# A nanobody against thioredoxin, edit by edit

A methionine on a helix of thioredoxin from Gammaproteobacteria sits at the heart of this binding site, where four side chains of the starting nanobody's CDR2 loop gather around it. Structures and binding effects alike are computed, so take them as plausible estimates and not as measurements.

Target: MHLVCSHCGAINRSPDDKDISAAKCGKCQEPIYSNSPIDLNDNTFYRYIEKNDLPVIVDFWASWCGPCKAMAPTFEKVASESDSILFAKVNTENAPSVSADAVIRSIPTLIFFHKGREIDRISGGLGEMQLKQWIMQSISKLGE

Starting nanobody: EVQLVESGGGLVQAGGSLRLSCVASGITVERAVLAWYRQPPGNERDWVATIHRRWKLYADSVKGRFTVSRDNAKNTLYLQMNSLEPEDTATYYCWDYKNEIWGQGTLVTVSS

Predicted complex (target, then binder):
Amino acid sequence: MHLVCSHCGAINRSPDDKDISAAKCGKCQEPIYSNSPIDLNDNTFYRYIEKNDLPVIVDFWASWCGPCKAMAPTFEKVASESDSILFAKVNTENAPSVSADAVIRSIPTLIFFHKGREIDRISGGLGEMQLKQWIMQSISKLGE
Amino acid sequence: EVQLVESGGGLVQAGGSLRLSCVASGITVERAVLAWYRQPPGNERDWVATIHRRWKLYADSVKGRFTVSRDNAKNTLYLQMNSLEPEDTATYYCWDYKNEIWGQGTLVTVSS
């Protein structure tokens, strides 16, 4: 499978049966996979979404958004408990092109991407159980 | 090479129980995102349940009757099916989301 390095953005090939948590980038030698959501912007978003073979969950947020900030610790915790699922966040204040292209009408909005395609989205602040349920529902759509 | 092999299907009367197994090789079920799907005769595959780490999710049609679990030492995924109904008749498949691999399926027939 192909994975985009969370540190430098280089595209790496990983064996399908290998634990990606230990994989290092061939270009920068940093870990490819991050246990924390990574920040994406107008310059990094499309490569990350389109060139990863694993699904990417993106939290669209803004610094003025109370519910966004209330959900952020939950998003971080769920990311740390996951395996083979990529987590990212986009500050809509600093990524106007991405936010417009994704048709972000309210925040927070979570979008589940796979190989450049939007699989599902949900708006509003979520608790930990609701977030896990939405992730698992989105994953189930990949098998349909 | 990743392989998934389902077993435990068969004929059972309504109200009965059955436990399906999915033995995995080439992946570690403890870390995997694994799911059960079913395909009723002449219909498309329907999602049944998904497990990842300690996270479990069920389709509304099976909540409270079916339980997904795994045995990490045997590298095996299970589906415990209780209170079976004729509409549960289907071929049941396990699925590995990361590698997009399906098992060959095991047939469950629930008679009234």

Numbering runs sequentially along each chain, with no antibody scheme, and that methionine is target M136. Residues belong to the binder unless marked as the target's. Each mutant is built on and compared with the template, the best design so far.

## Y97F, K98R and E100K

Is binding increased, decreased or unchanged by Y to F at position 97, K to R at position 98 and E to K at position 100?

Result: Decreased, the prediction says.

In the template's CDR3, Y97 lies against target P55, S84, I85, I139 and L142 and hydrogen-bonds to the target S84 backbone. K98 bonds to the target K18 backbone, and E100 forms a salt bridge with target K115. The mutant has no reliable placement. Charge reversal beside target K115 may hurt, but no edit is isolated.

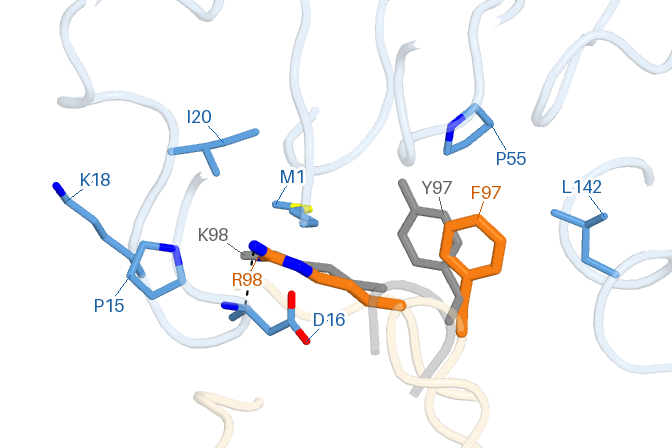
Y97F and K98R, old side chains gray and new ones orange, with target M1, K18, P55 and L142 in blue. These views use one predicted model apiece and draw its polar contacts as dashes; only those that persist from model to model count as bonds in the text.

## L57I, Y97N and K98Y

Do L to I at position 57, Y to N at position 97 and K to Y at position 98 damage binding?

Result: They do; predicted binding suffers.

L57 in CDR2 rests on target Q133, M136 and Q137. The new contacts are uncertain, though asparagine plausibly covers less nonpolar surface than Y97, and tyrosine removes the charge at 98.

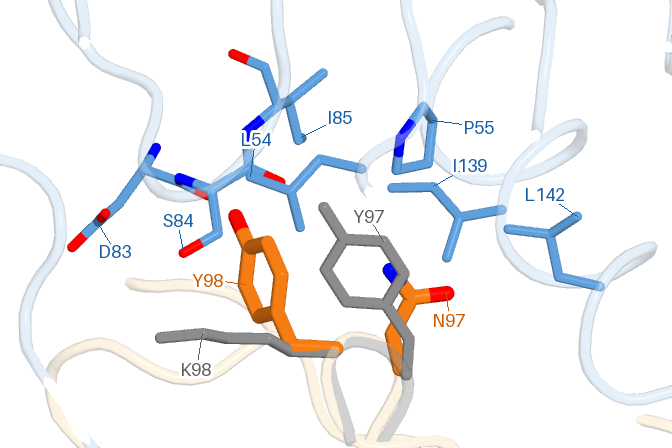
Y97N and K98Y, overlaid on the template's pose, near target P55, S84 and I139.

## Y97K and E100N

With Y to K at position 97 and E to N at position 100, would you call the binder stronger or weaker?

Result: Weaker, as modelled.

No trustworthy complex emerges. Lysine would bring charge to a largely nonpolar patch, while asparagine cannot keep the salt bridge to target K115; either could be costly.

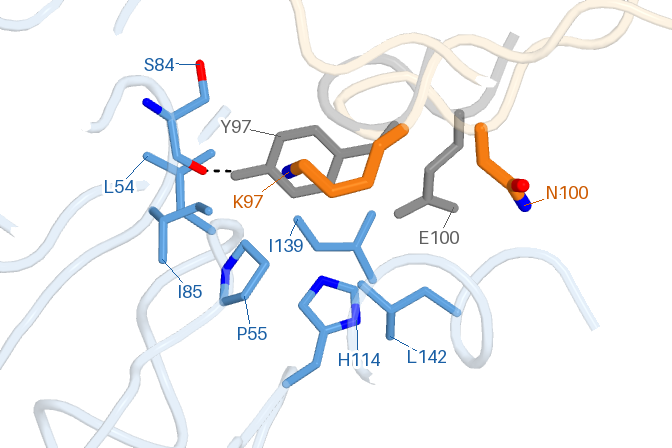
Y97K and E100N near target P55, H114, I139 and L142.

## A32L, K56Y and Y97H

Would A to L at position 32, K to Y at position 56 and Y to H at position 97 make the binder better?

Result: Probably, yes. Predicted binding improves, and all three edits enter the template.

The smaller H97 keeps the backbone bond to target S84 but leaves target I85 and L142. Positions 32 in CDR1 and 56 in CDR2 make no lasting contact before or after. Elsewhere, R53 gains a bond to the target E81 backbone and K98 reaches target S84. The loops may settle differently, but no single edit can claim the gain.

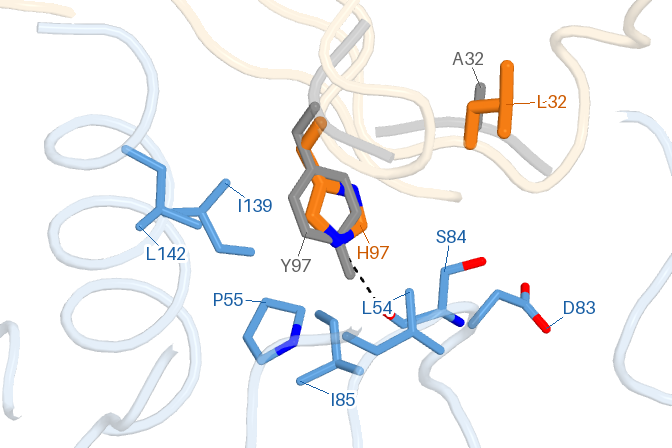
Y97H and A32L, shown with target P55, S84, I85 and I139.

## G26S and H97Q

After G to S at position 26 and H to Q at position 97, how well does the nanobody bind?

Result: Probably better than before, by prediction. Both edits are carried forward.

Q97 gives up the bond to target S84 and lies against target P55, I139 and L142, so neither that bond nor a ring seems essential. Position 26 in CDR1 only grazes target D17 either way, while neighbouring I27 now settles against it.

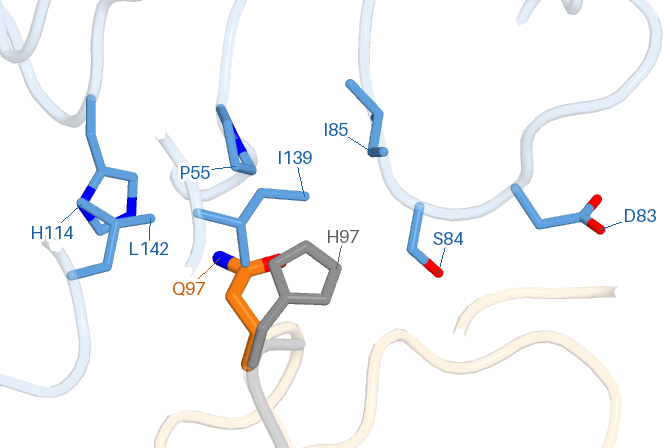
H97Q among target P55, S84, I139 and L142.

## T50P and E100P

Does binding survive T to P at position 50 and E to P at position 100 intact?

Result: No, it is predicted to weaken sharply.

In the template, T50 in CDR2 touches target M136 and E100 pairs with target K115. The mutant cannot be placed reliably. Proline restricts the backbone and lacks an amide hydrogen, so distortion may compound the lost charge.

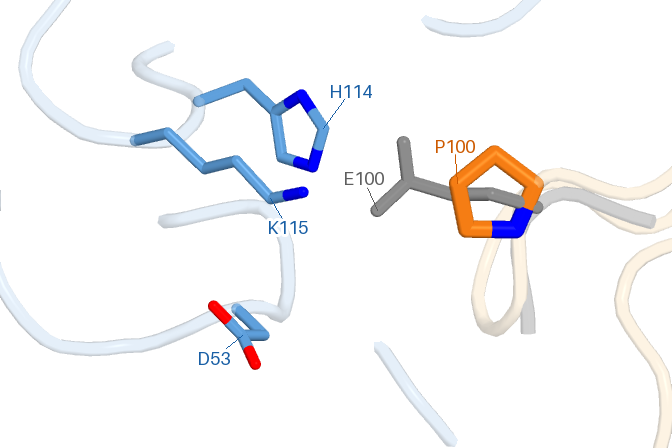
E100P, overlaid on the template's pose, near target D53, H114 and K115.

## Q97I and K98W

How would you classify binding after Q to I at position 97 and K to W at position 98: increased, decreased or unchanged?

Result: Greatly decreased in the prediction.

I97 keeps target I139 and L142 but loses target P55. W98 leaves target M1 and K18, leaning on target L54 and bonding to the target S84 backbone. W95 also loses target I139. The new contacts apparently cannot repay these losses.

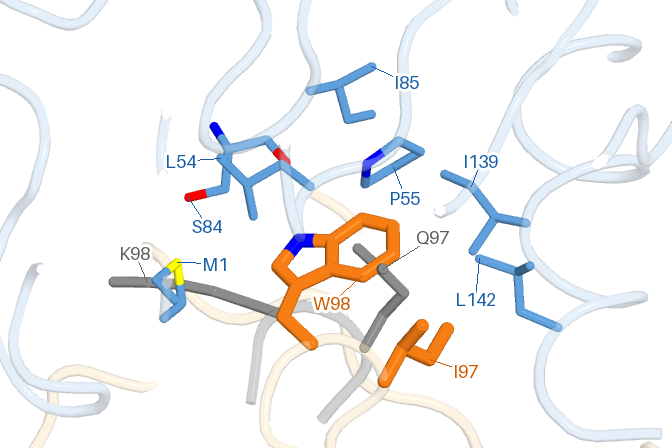
K98W and Q97I near target M1, L54, S84 and I139.

## Q97Y and K98R

Do Q to Y at position 97 and K to R at position 98 damage binding?

Result: They do; computed binding suffers badly.

Tyrosine recovers its original contacts and arginine keeps those of lysine, so the local contacts do not explain this. Losses elsewhere may matter: I27 leaves target D17, V33 leaves target I85, and W95 leaves target I139.

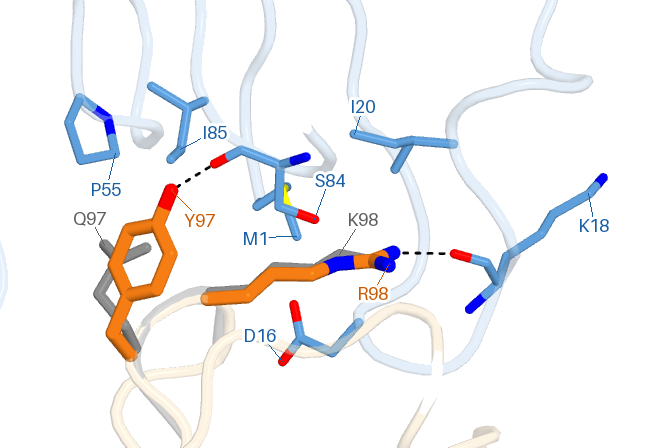
K98R and Q97Y near target M1, K18, P55 and S84.

## S26G, R31K and H52W

Would S to G at position 26, R to K at position 31 and H to W at position 52 give a stronger or weaker binder?

Result: Much weaker, as modelled.

In the template, R31 in CDR1 pairs with target D19, while H52 in CDR2 fits among target S82, D83 and M136, bonding to the backbone of that aspartate. Tryptophan may be too bulky there, but three edits and no dependable placement leave the cause open.

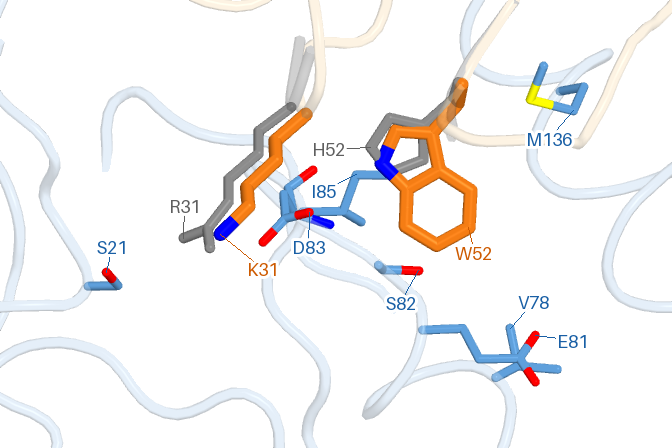
H52W and R31K, overlaid on the template's pose, with target S82, D83 and M136.

## L57Y

Would L to Y at position 57 make the binder better?

Result: Probably not; predicted binding looks unchanged, and the template keeps leucine.

Tyrosine retains target Q133 and M136 but loses target Q137. This part of the helix seems to accept a ring without rewarding it.

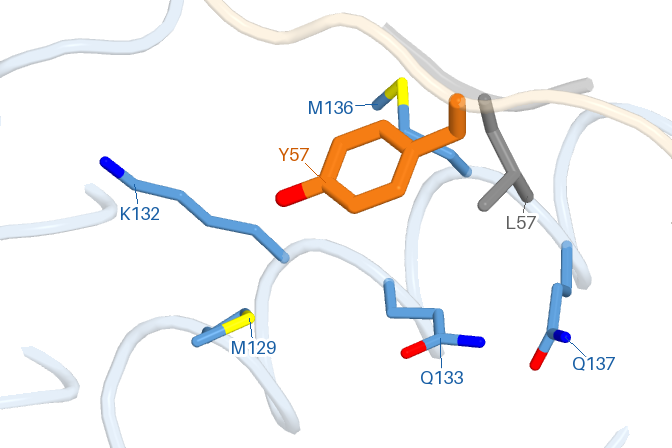
L57Y beside target Q133, M136 and Q137.

## W95L

After W to L at position 95, how well does the nanobody bind?

Result: Far less well than before, the prediction suggests.

W95 in CDR3 spans target I139, L142 and G143, and with leucine no convincing complex appears. Here the effect belongs to one edit. Leucine is also nonpolar, so the breadth of the tryptophan ring is probably what this helix end needs.

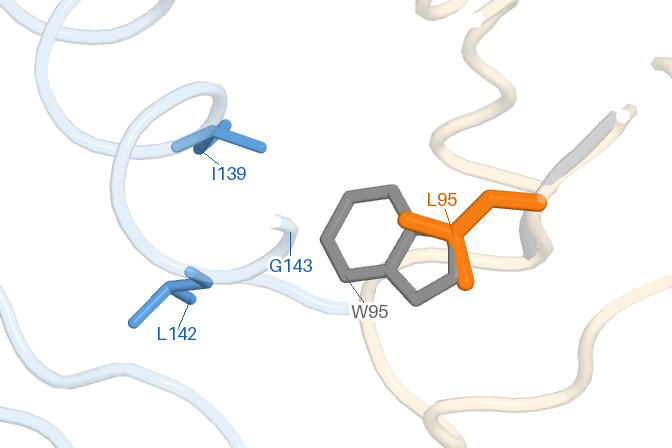
W95L, overlaid on the template's pose, beside target I139, L142 and G143.

## L57E, K98F and E100Y

Does binding remain intact after L to E at position 57, K to F at position 98 and E to Y at position 100?

Result: No, modelled binding weakens greatly.

E57 retains only target M136. F98 meets target M1, D16, I20 and L54 but loses the bond to target K18, and Y100 trades the salt bridge for contact with target H114. W95 again leaves target I139. Aromatic surface may be a poor substitute for these polar links.

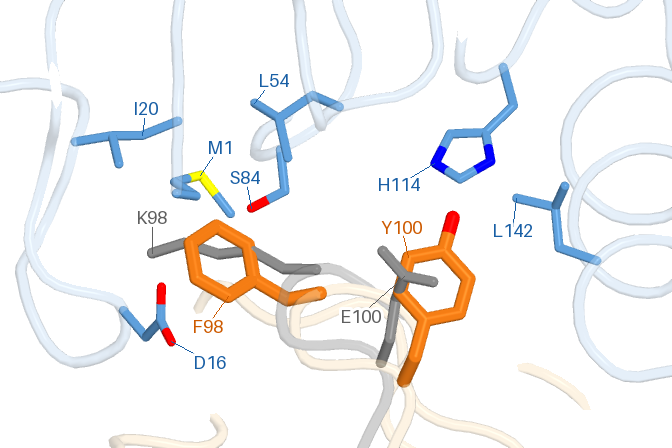
K98F and E100Y near target M1, D16, I20, L54 and H114.

## Q97Y and K98H

Is binding increased, decreased or unchanged by Q to Y at position 97 and K to H at position 98?

Result: Decreased, with a large predicted drop.

The mutant's position on the target is uncertain. Histidine, shorter and mostly neutral, may miss the target K18 backbone that lysine reaches, though tyrosine could share the blame.

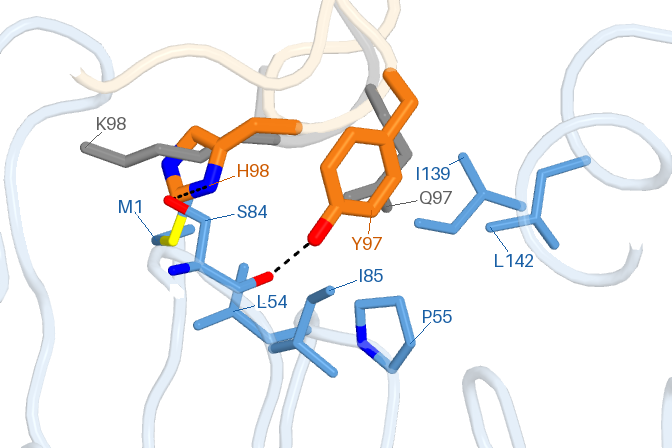
K98H and Q97Y near target M1, L54, P55 and S84.

## L32K and R53W

Do L to K at position 32 and R to W at position 53 damage binding?

Result: They do; binding is expected to suffer severely.

R53 in CDR2 bonds to the target E81 backbone and pairs with target D83, whereas W53 finds no stable partner. K32 gains a salt bridge to target D19, but R31 loses its own, so the new bridge may merely replace the old.

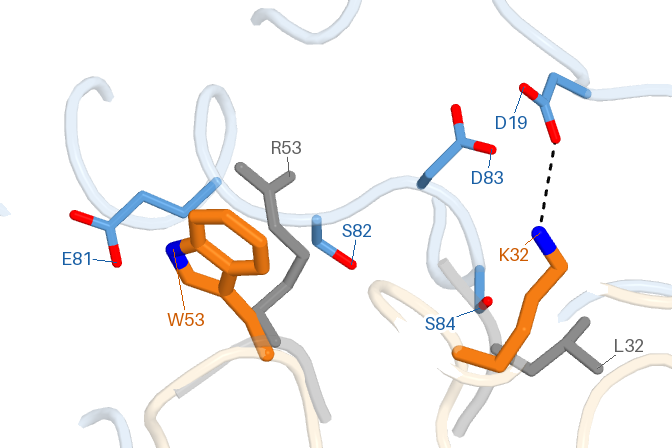
R53W and L32K near target D19, E81 and D83.

## S26L and L57G

With S to L at position 26 and L to G at position 57, would you call the binder stronger or weaker?

Result: Neither; predicted binding is comparable, and the template stays.

L26 still only brushes target D17. G57 leaves target Q133 and Q137 and scarcely meets target M136. New contacts may compensate: framework W47 reaches target Q137, while H52 and W55 hydrogen-bond to target S82 and E81 respectively.

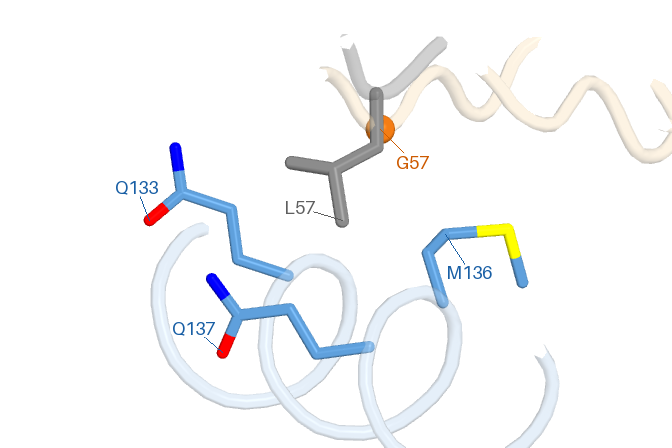
L57G beside target Q133, M136 and Q137.

## R53M

Would R to M at position 53 make the binder better?

Result: Probably, yes. Computed binding improves, and the edit is kept.

Methionine stays against target E81 but gives up arginine's backbone bond and its salt bridge to target D83. W55 gains contact with target S82, while R31 loses its bridge to target D19. A slim, flexible chain may matter more here than charge, although the contacts do not fully explain the gain.

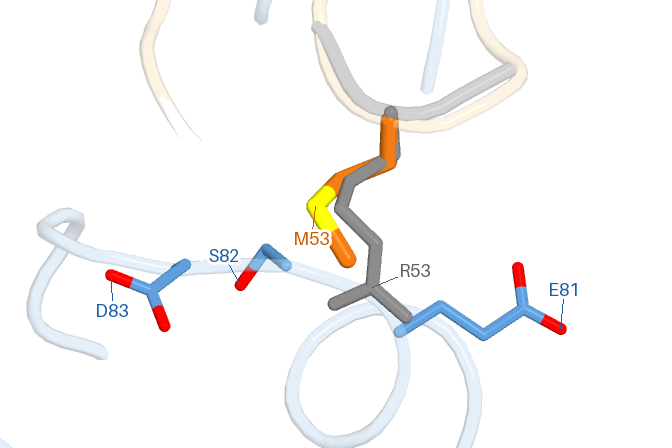
R53M beside target E81, S82 and D83.

## What this target wants

This last mutant is the best overall, predicted to bind far better than the start. It carries S26, L32, M53, Y56 and Q97.

Final nanobody: EVQLVESGGGLVQAGGSLRLSCVASSITVERLVLAWYRQPPGNERDWVATIHMRWYLYADSVKGRFTVSRDNAKNTLYLQMNSLEPEDTATYYCWDQKNEIWGQGTLVTVSS

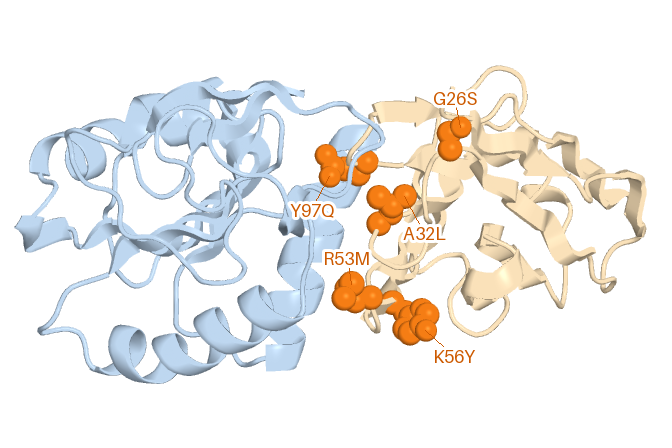
The final complex, target pale blue and binder pale orange, with side chains that differ from the start as orange spheres.

The predictions favor broad coverage of the target helix bearing M136 and I139. T50, H52, W55 and L57 surround the methionine, framework Y37 and W47 hydrogen-bond to target S140, and W95 covers the helix end. The clearest preferences, from single edits, are tryptophan over leucine at 95 and methionine over arginine at 53. Position 57 tolerates very different sizes.

In CDR3, they favor a medium-sized, neutral polar residue at 97, lysine at 98 for the target K18 backbone, and glutamate at 100 for target K115. They argue against replacing that lysine or glutamate, against tryptophan at 52 or 53, and against proline at 50 or 100. These preferences are less certain, because each comes from edits made together.